# Side-chain variants of a nanobody against a Deinococcus RHS repeat protein

The target was an RHS repeat protein from Deinococcus.

Target sequence: MGGLRVCERGDTTYLLDRSGRVRSLTYARLVPDNRLWVRQSYDRAGRLTGLSVNWSGFAGRLLDVRGSFDARGRLVKETGFRARGVTTPLGSYLRAVPRGLTC

Starting nanobody, numbered sequentially along the chain: EVKLVESGGGLVQPGGSLRLSCAASGRGVFFLWMGWYRQTPGKQRDLVAGIDFDGLKYYGDSVKGRFTISRDNTKNTVYLQMNSLKPEDTAVYYCAARALRLPETTTTRYWGQGTQVTVSS

Folding the sequences together gives this model.
Amino acid sequence: MGGLRVCERGDTTYLLDRSGRVRSLTYARLVPDNRLWVRQSYDRAGRLTGLSVNWSGFAGRLLDVRGSFDARGRLVKETGFRARGVTTPLGSYLRAVPRGLTC
Amino acid sequence: EVKLVESGGGLVQPGGSLRLSCAASGRGVFFLWMGWYRQTPGKQRDLVAGIDFDGLKYYGDSVKGRFTISRDNTKNTVYLQMNSLKPEDTAVYYCAARALRLPETTTTRYWGQGTQVTVSS
């Protein structure tokens, strides 16, 4: 991926293409013994195409999954690791791209 | 405290190669993104390459195809392989990282001290 510009706002990092469209949205949370990292990927038309979620606790990995979305925004594939008993839907991690994002 | 320690800069002839390394460390810190910027006198630092936590890579247009970034997550270390070097690649190269450090809830940008790369006959 070339020609990208980094835009950082609060706990969220956006990668913008040369036309200013968001191609990636990344956020994270850190507390003692628990960390979450999420990346949302977009195509040139601004459609969500992918989601990556990494969540670790004291005892190890809880989630290490990637999801793919179709043109209608539906999750159509999930791969990776889920610890036993972790049933959180991937869609619950999605954040909206803010209107009027300025860098 | 968070530390970024660069190595690998130097003088090289046009067409040559260099490999930069940056080791990141810190207590209670999670490194979300690591990468490289470069700066020539009188100009702002320009993004050269970056790699996010799960391995997505991106490059500045002038270095795409010639430079390769990689990351060793077990060591919080990033590498920049610079091939086919040109005189216009001459700059101070800075390691950079974006990280969360306890107890902060927002990310902070950290910088190394810089390493000089000079491409000259």

All structures and binding effects described here were predicted by a model rather than measured, and experiments might show otherwise.

1. The first candidate carried F53Q in CDR2 of the starting nanobody, where Phe53 lay against the target's Trp37 and Asn54. The swap was predicted to impair binding severely, so the starting design remained the template, the best design so far and the basis for the next swap. The candidate could not be placed on the target with confidence. A flexible, polar glutamine was probably a poor substitute for an aromatic ring beside the tryptophan.

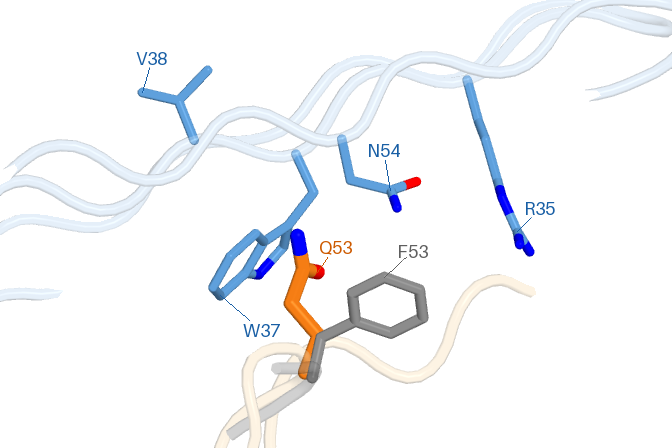
F53Q laid onto the earlier design's pose, with the old side chain gray, the new one orange, and target residues Arg35, Trp37, Val38 and Asn54 blue. These views use one predicted model apiece and draw its polar contacts as dashes; the description keeps to bonds found in a majority of the models.

2. L56A shortened a CDR2 leucine that touched Met1 and Arg39 of the target. A large improvement in binding was predicted, and this candidate became the template. Ala56 kept only the contact with Arg39. Elsewhere, binder Phe30 left target Ala28, and the salt bridges from binder Asp52 to target Arg39 and from binder Asp54 to target Arg66 disappeared. These losses did not explain the gain, although the leucine may have crowded this part of the interface.

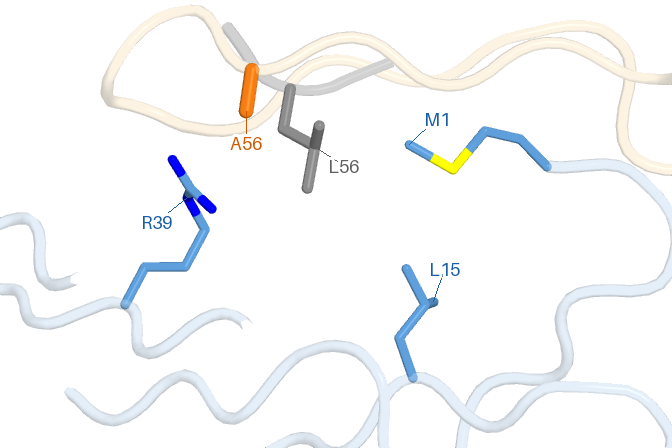
L56A with the target's Met1, Leu15 and Arg39.

3. In CDR1, W33L replaced a tryptophan that had no consistent contact with the target. The swap was predicted to improve binding and was carried forward. Leu33 also lacked a steady partner, so the contacts offered no explanation. One possibility was that the smaller hydrophobic side chain let the neighboring loops settle more favorably.

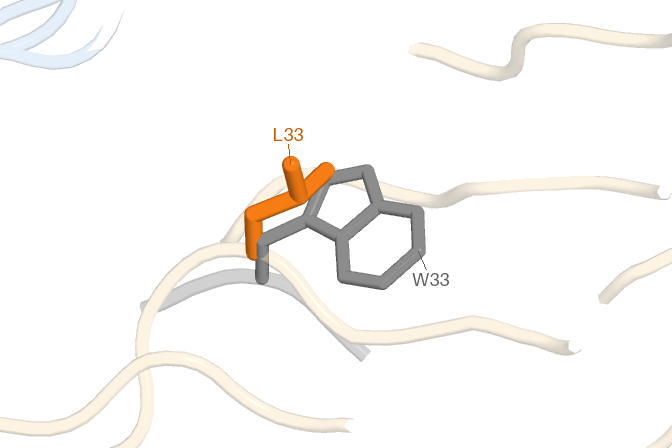
W33L, with no target residue near enough to be drawn.

4. P103G exchanged a CDR3 proline, which made no lasting contact with the target, for glycine. Binding was predicted to improve, and the template now carried W33L+L56A+P103G. Gly103 formed a main-chain hydrogen bond with the backbone of target Leu30, while binder Leu32 lost touch with target Ala28. Proline restricts the backbone and lacks an amide hydrogen, so glycine plausibly freed the loop to pair with the target strand.

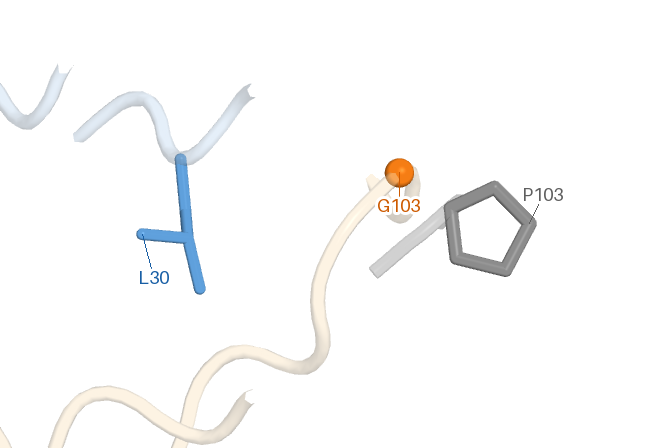
P103G beside Leu30 of the target.

5. The CDR3 residue Thr106, which rested against Gly10 in a target loop, was changed by T106H. Predicted binding was essentially unchanged, and the template was kept. His106 only grazed Gly10, which suggested that close packing at this position contributed little.

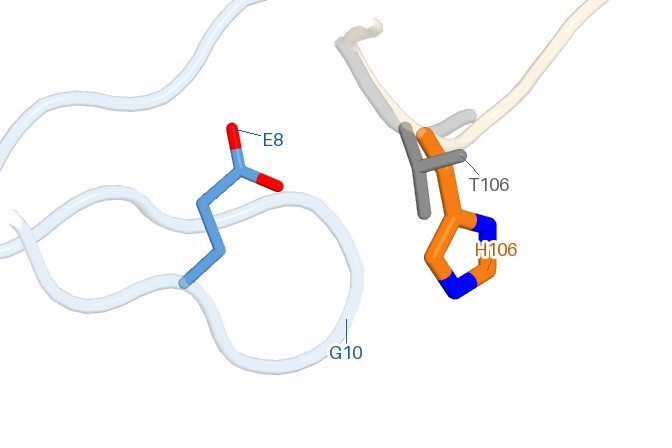
T106H with target residues Glu8 and Gly10.

6. R101Y put tyrosine in place of a CDR3 arginine that merely brushed target Leu30. The swap was predicted to leave binding about the same and was not adopted. Tyr101 was similarly peripheral, though binder Asp54 and Ala56 picked up contacts with target Arg66 and Arg39, respectively. Neither a positive charge nor an aromatic ring seemed to offer an advantage at this edge of the interface.

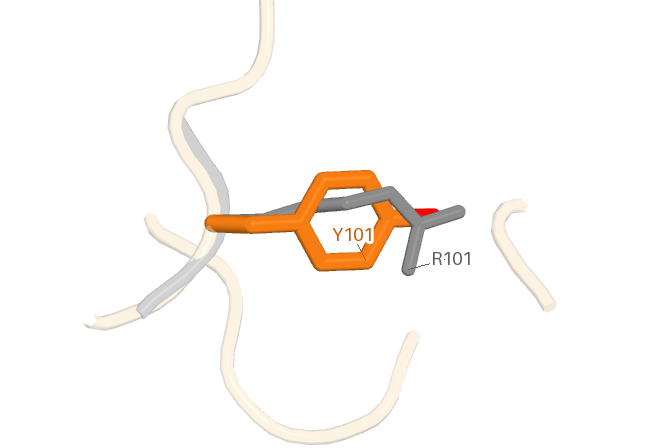
R101Y, with no target residue within drawing distance.

7. T107R lengthened a CDR3 threonine that was hydrogen-bonded to the target's Glu8. No appreciable change in binding was predicted, and the template stood. Arg107 lay along Glu8 and formed hydrogen bonds with target Thr13 and the backbone of Asp11. In CDR1, Leu32 traded target Trp37 for Ala28, which binder Phe30 no longer reached. The new bonds may have done little more than repay the cost of ordering and desolvating a long, charged side chain.

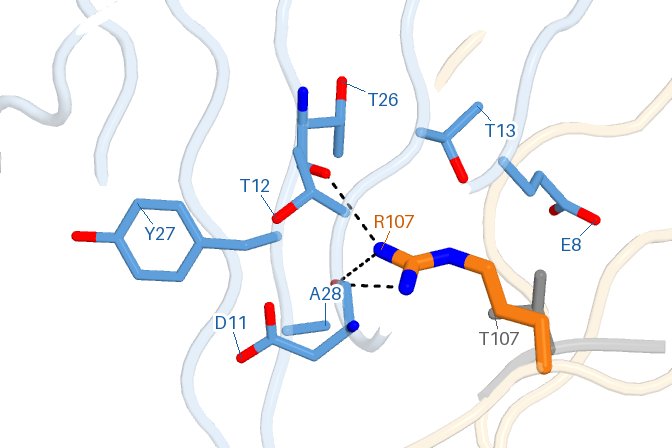
T107R among target residues including Glu8, Asp11, Thr13 and Ala28.

8. Leu100 of CDR3 sat against the target strand at Ala28, Arg29 and Leu30, and L100W enlarged it. This was predicted to impair binding greatly, so leucine stayed. Trp100 kept those partners and also reached target Asp11. Among several shifts elsewhere, binder Thr107 lost its hydrogen bond to target Glu8, while binder Arg109 gained a salt bridge to it. The contacts alone did not account for so large a penalty, but the bulky, rigid indole may have disturbed the seating of the loop.

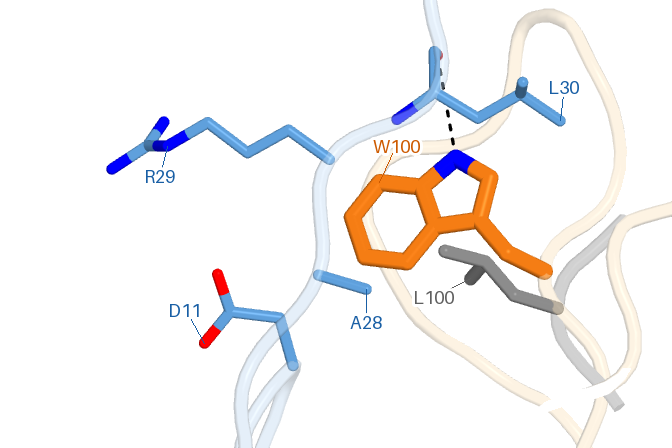
L100W with the target's Asp11, Ala28, Arg29 and Leu30.

9. Y58N removed the ring of a CDR2 tyrosine that leaned on Leu4 and Leu15 of the target. Binding was predicted to be strongly impaired, and the candidate was set aside. Asn58 still touched Leu4 but no longer reached Leu15. A short, polar amide was probably unable to cover this hydrophobic patch as the ring had.

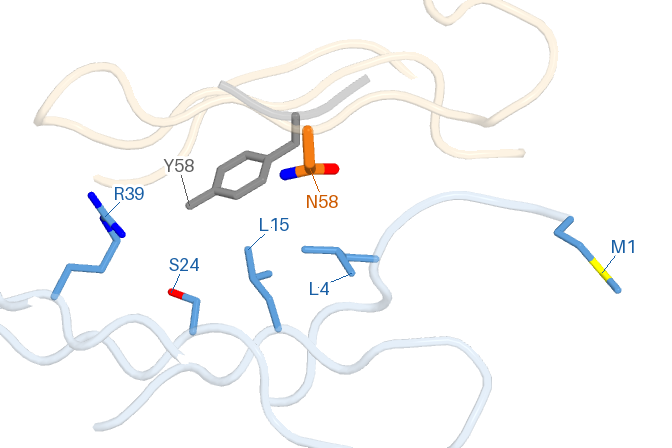
Y58N near target residues Met1, Leu4, Leu15, Ser24 and Arg39.

10. Y58L placed an aliphatic side chain at the same position, where the template's tyrosine met target Leu4 and Leu15. It too was predicted to impair binding severely, and Tyr58 was retained. No reliable bound arrangement emerged, so the new contacts could not be read. Taken with the asparagine result, this suggested that hydrophobicity alone was insufficient and that the reach or flat shape of tyrosine mattered.

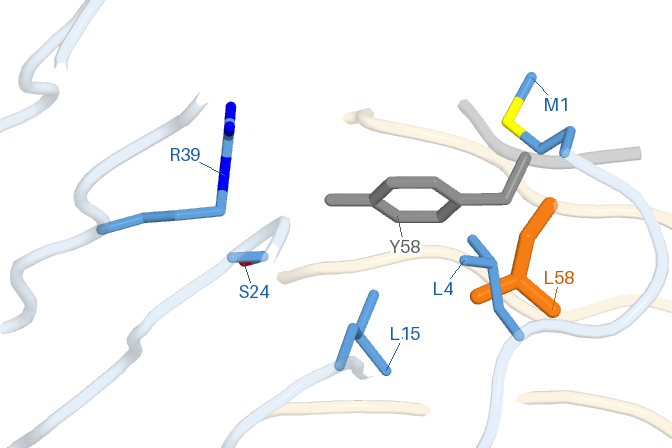
Y58L with Leu4, Leu15 and neighboring residues of the target.

11. L32E introduced a negative charge into CDR1, where Leu32 touched target Trp37 in the template. The swap was predicted to impair binding and was dropped. Glu32 remained against Trp37, while binder Asp52 gained a salt bridge to target Arg39 and binder Phe53 reached target Arg35. These additions did not explain the decline, which may have reflected the cost of partly burying a carboxylate beside a largely nonpolar ring.

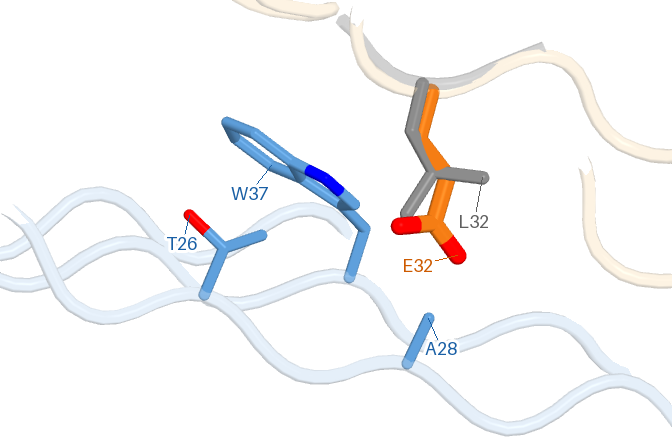
L32E with Thr26, Ala28 and Trp37 of the target.

12. L102E made the same chemical change in CDR3, at a leucine lying across target Leu30, Val31 and Pro32. Here predicted binding hardly moved, and the template was unchanged. Glu102 preserved all of those contacts. Its methylene groups could presumably supply the packing while the charged tip stayed in water, which would explain why glutamate was tolerated here better than at binder position 32.

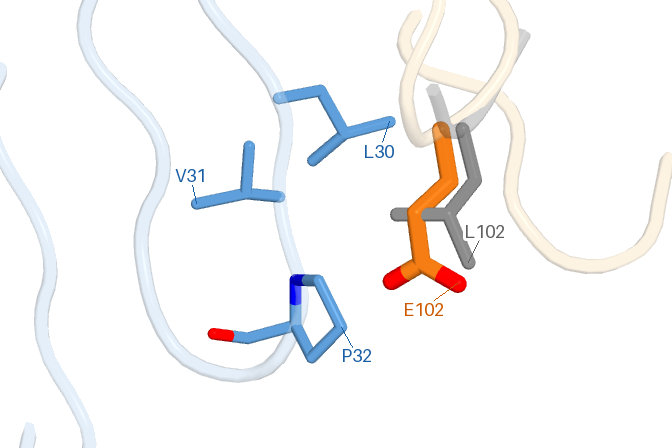
L102E alongside the target's Leu30, Val31 and Pro32.

13. F30Q altered a CDR1 phenylalanine nestled among target Ala28, Leu30, Arg35 and Trp37. A large impairment of binding was predicted, and the template kept Phe30. Of those partners, Gln30 retained only Arg35. Binder Asp54 also lost its packing against target Ser52, while Leu47 in the nanobody framework met target Leu4. The phenyl ring appeared to fill a largely nonpolar site between target strands that glutamine could not occupy in the same way.

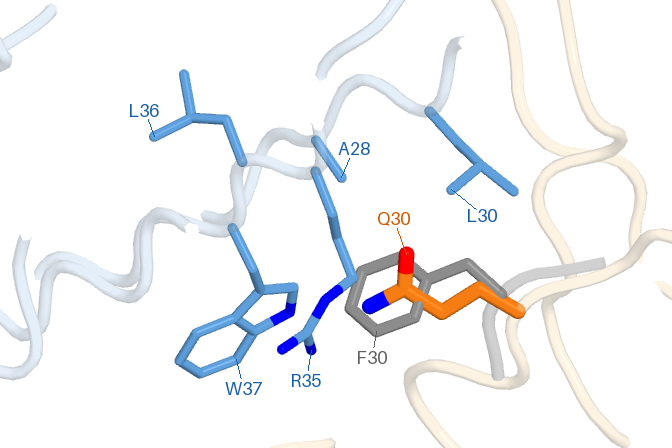
F30Q with target residues Ala28, Leu30, Arg35, Leu36 and Trp37.

14. T107V replaced the hydroxyl of Thr107, the CDR3 residue hydrogen-bonded to target Glu8, with a methyl group. This candidate was predicted to improve binding and became the template. Val107 gave up that bond, rested against target Asp11 and formed a backbone-to-backbone hydrogen bond with target Gly10. Binder Leu33 now touched target Val6, binder Asp54 met target Arg66, and binder Leu32 shifted from target Trp37 to Ala28. A compact, nonpolar side chain may have seated CDR3 more snugly against the target loop.

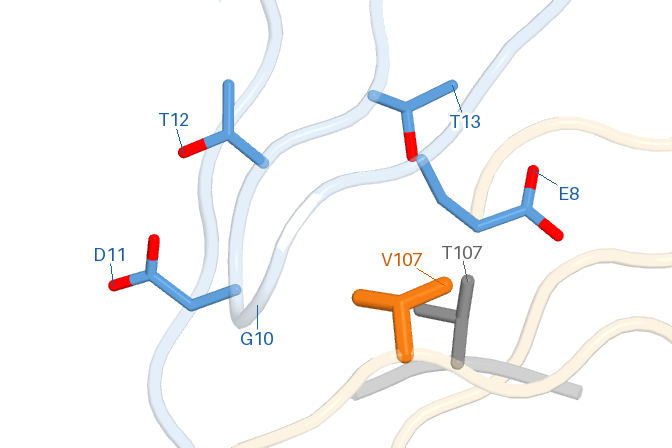
T107V beside the target's Glu8, Gly10, Asp11, Thr12 and Thr13.

15. F30I put a branched aliphatic residue in CDR1, where Phe30 still contacted target Ala28, Leu30, Arg35 and Trp37. The swap was predicted to impair binding sharply and was not kept. Ile30 held on to Leu30 and Arg35 but lost Ala28 and Trp37. Although hydrophobic, isoleucine apparently lacked the breadth to span the site.

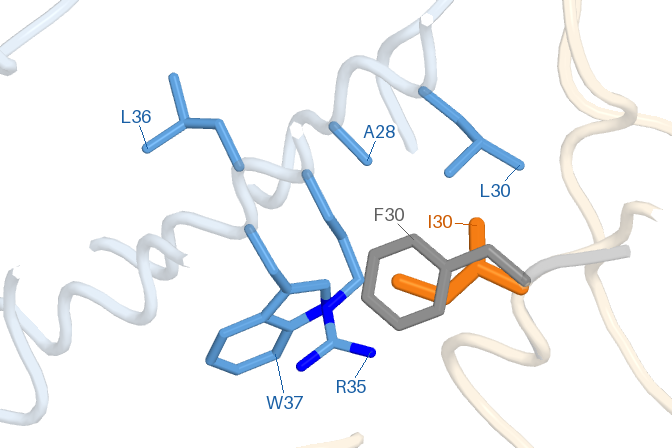
F30I among target residues including Ala28, Leu30, Arg35 and Trp37.

16. With F30P, proline replaced the same ring between target Ala28, Leu30, Arg35 and Trp37. Binding was again predicted to be greatly impaired, leaving the template as it was. Pro30 touched only Trp37, from which binder Asp52 and Asp54 withdrew. New contacts from the nanobody framework, Tyr37 with target Val6 and Gln44 with target Arg5, hinted at a shifted pose. Every replacement tried for Phe30 thus pointed to a need for its broad aromatic surface.

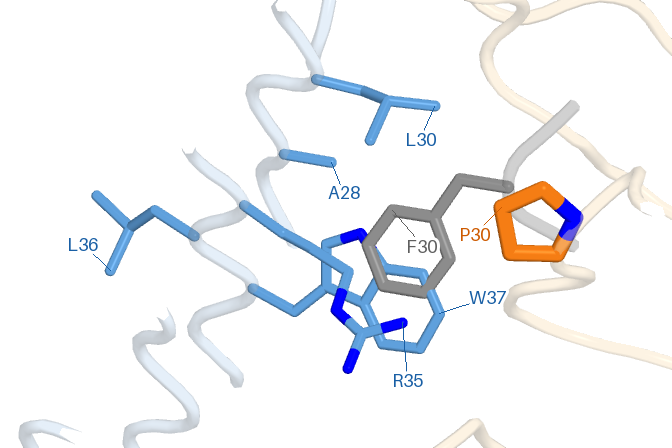
F30P with the target's Ala28, Leu30, Arg35, Leu36 and Trp37.

17. L100M gave CDR3 an unbranched side chain where Leu100, in the current template, touched target Ala28 and Arg29. The predicted effect on binding was negligible, and leucine was retained. Met100 additionally reached target Asp11 and Leu30, but the main-chain hydrogen bonds from binder Gly103 to target Leu30 and from binder Thr105 to target Asp11 were lost. Added packing and lost bonds may have roughly cancelled, with flexible methionine fitting more easily than tryptophan had.

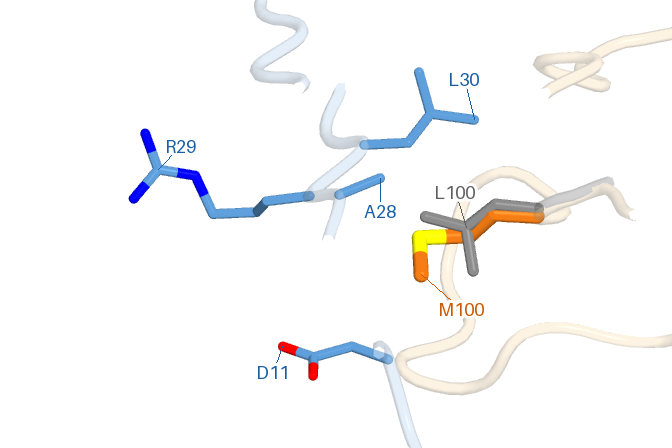
L100M next to target residues Asp11, Ala28, Arg29 and Leu30.

18. V107Y introduced a ring at the CDR3 valine that touched target Asp11 and bonded to the backbone of Gly10. It was predicted to impair binding, so Val107 remained. Tyr107 lay against target Glu8 and Asp11 and formed hydrogen bonds to the backbone of Asp11 and Ala28. However, the Gly10 bond vanished, as did the backbone bond from binder Thr105 to Asp11 and the target contacts of binder Leu32 and Leu33. Since arginine had roughly matched threonine here, the rigid ring seemed a likelier cause than length alone.

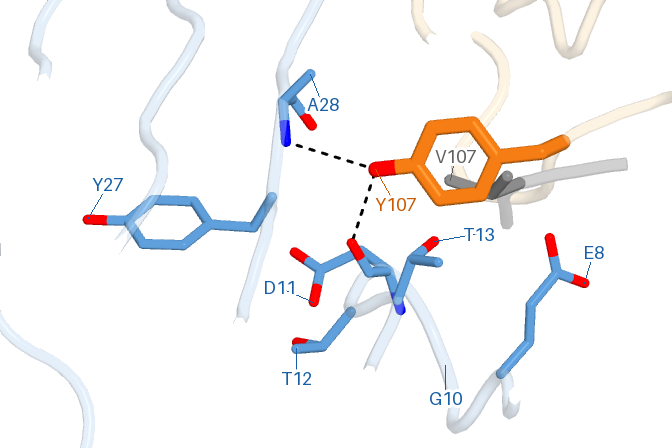
V107Y with nearby target residues, including Glu8, Gly10, Asp11 and Ala28.

19. D54M removed the charge from a CDR2 aspartate that formed a salt bridge with target Arg39, hydrogen-bonded to Ser52, touched Trp37 and Arg66, and made a backbone hydrogen bond with Arg66. Binding was predicted to be impaired, and the swap was not taken up. Met54 lay against target Trp37, Ser52, Asn54 and Arg66 and kept the backbone bond, but lost the salt bridge and the bond to Ser52. Binder Asp52 gained a salt bridge to Arg39, while binder Ala56 lost contact with it. A carboxylate probably suited this arginine-flanked site better than added nonpolar surface did.

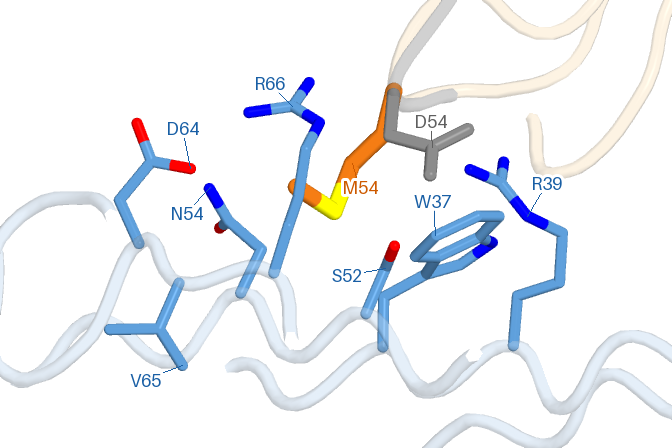
D54M among target residues including Trp37, Arg39, Ser52, Asn54 and Arg66.

The best design in the series was candidate 14, carrying W33L+L56A+P103G+T107V. Together these swaps were predicted to improve binding greatly over the starting nanobody, and the interface was modelled with confidence.

Final sequence: EVKLVESGGGLVQPGGSLRLSCAASGRGVFFLLMGWYRQTPGKQRDLVAGIDFDGAKYYGDSVKGRFTISRDNTKNTVYLQMNSLKPEDTAVYYCAARALRLGETTVTRYWGQGTQVTVSS

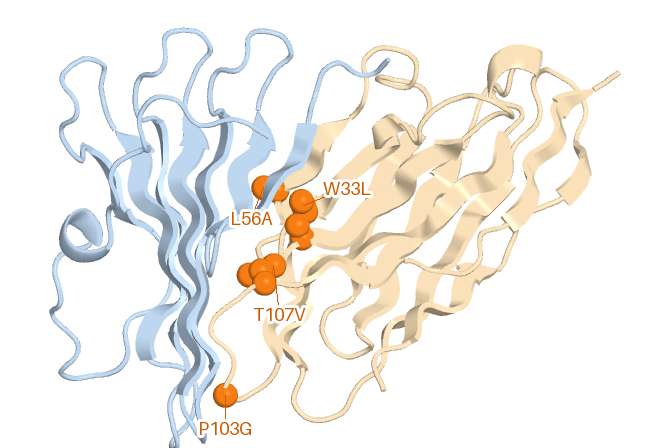
The final complex, with the target pale blue, the nanobody pale orange, and the side chains that differ from the start as orange spheres.

Against this target, the predictions favored a binder anchored by aromatic side chains. In the nanobody, Phe30 spanned the target's Ala28, Leu30, Arg35 and Trp37, Phe53 met its Trp37 and Asn54, and Tyr58 covered its Leu4 and Leu15. Every replacement tried at these positions carried a large predicted penalty, including the aliphatic ones at 30 and 58, though other aromatic residues were not tested. Around these anchors, the predictions favored aspartate at binder position 54, facing target Arg39 and Ser52, leucine at 32, and a medium-sized hydrophobic residue such as leucine or methionine at 100.

Elsewhere on the binder, the predictions preferred modest side chains: alanine at 56, leucine rather than tryptophan at 33, glycine at 103 and valine at 107. The glycine and valine came with main-chain hydrogen bonds to target Leu30 and Gly10, suggesting that CDR3 contributed through its backbone as well as its side chains. Binder positions 101, 102 and 106 each tolerated the swap tried there without predicted benefit. The changes to avoid were loss of an aromatic anchor, glutamate at 32, methionine at 54, and large rings at 100 or 107, where reaching more of the target still left predicted binding weaker.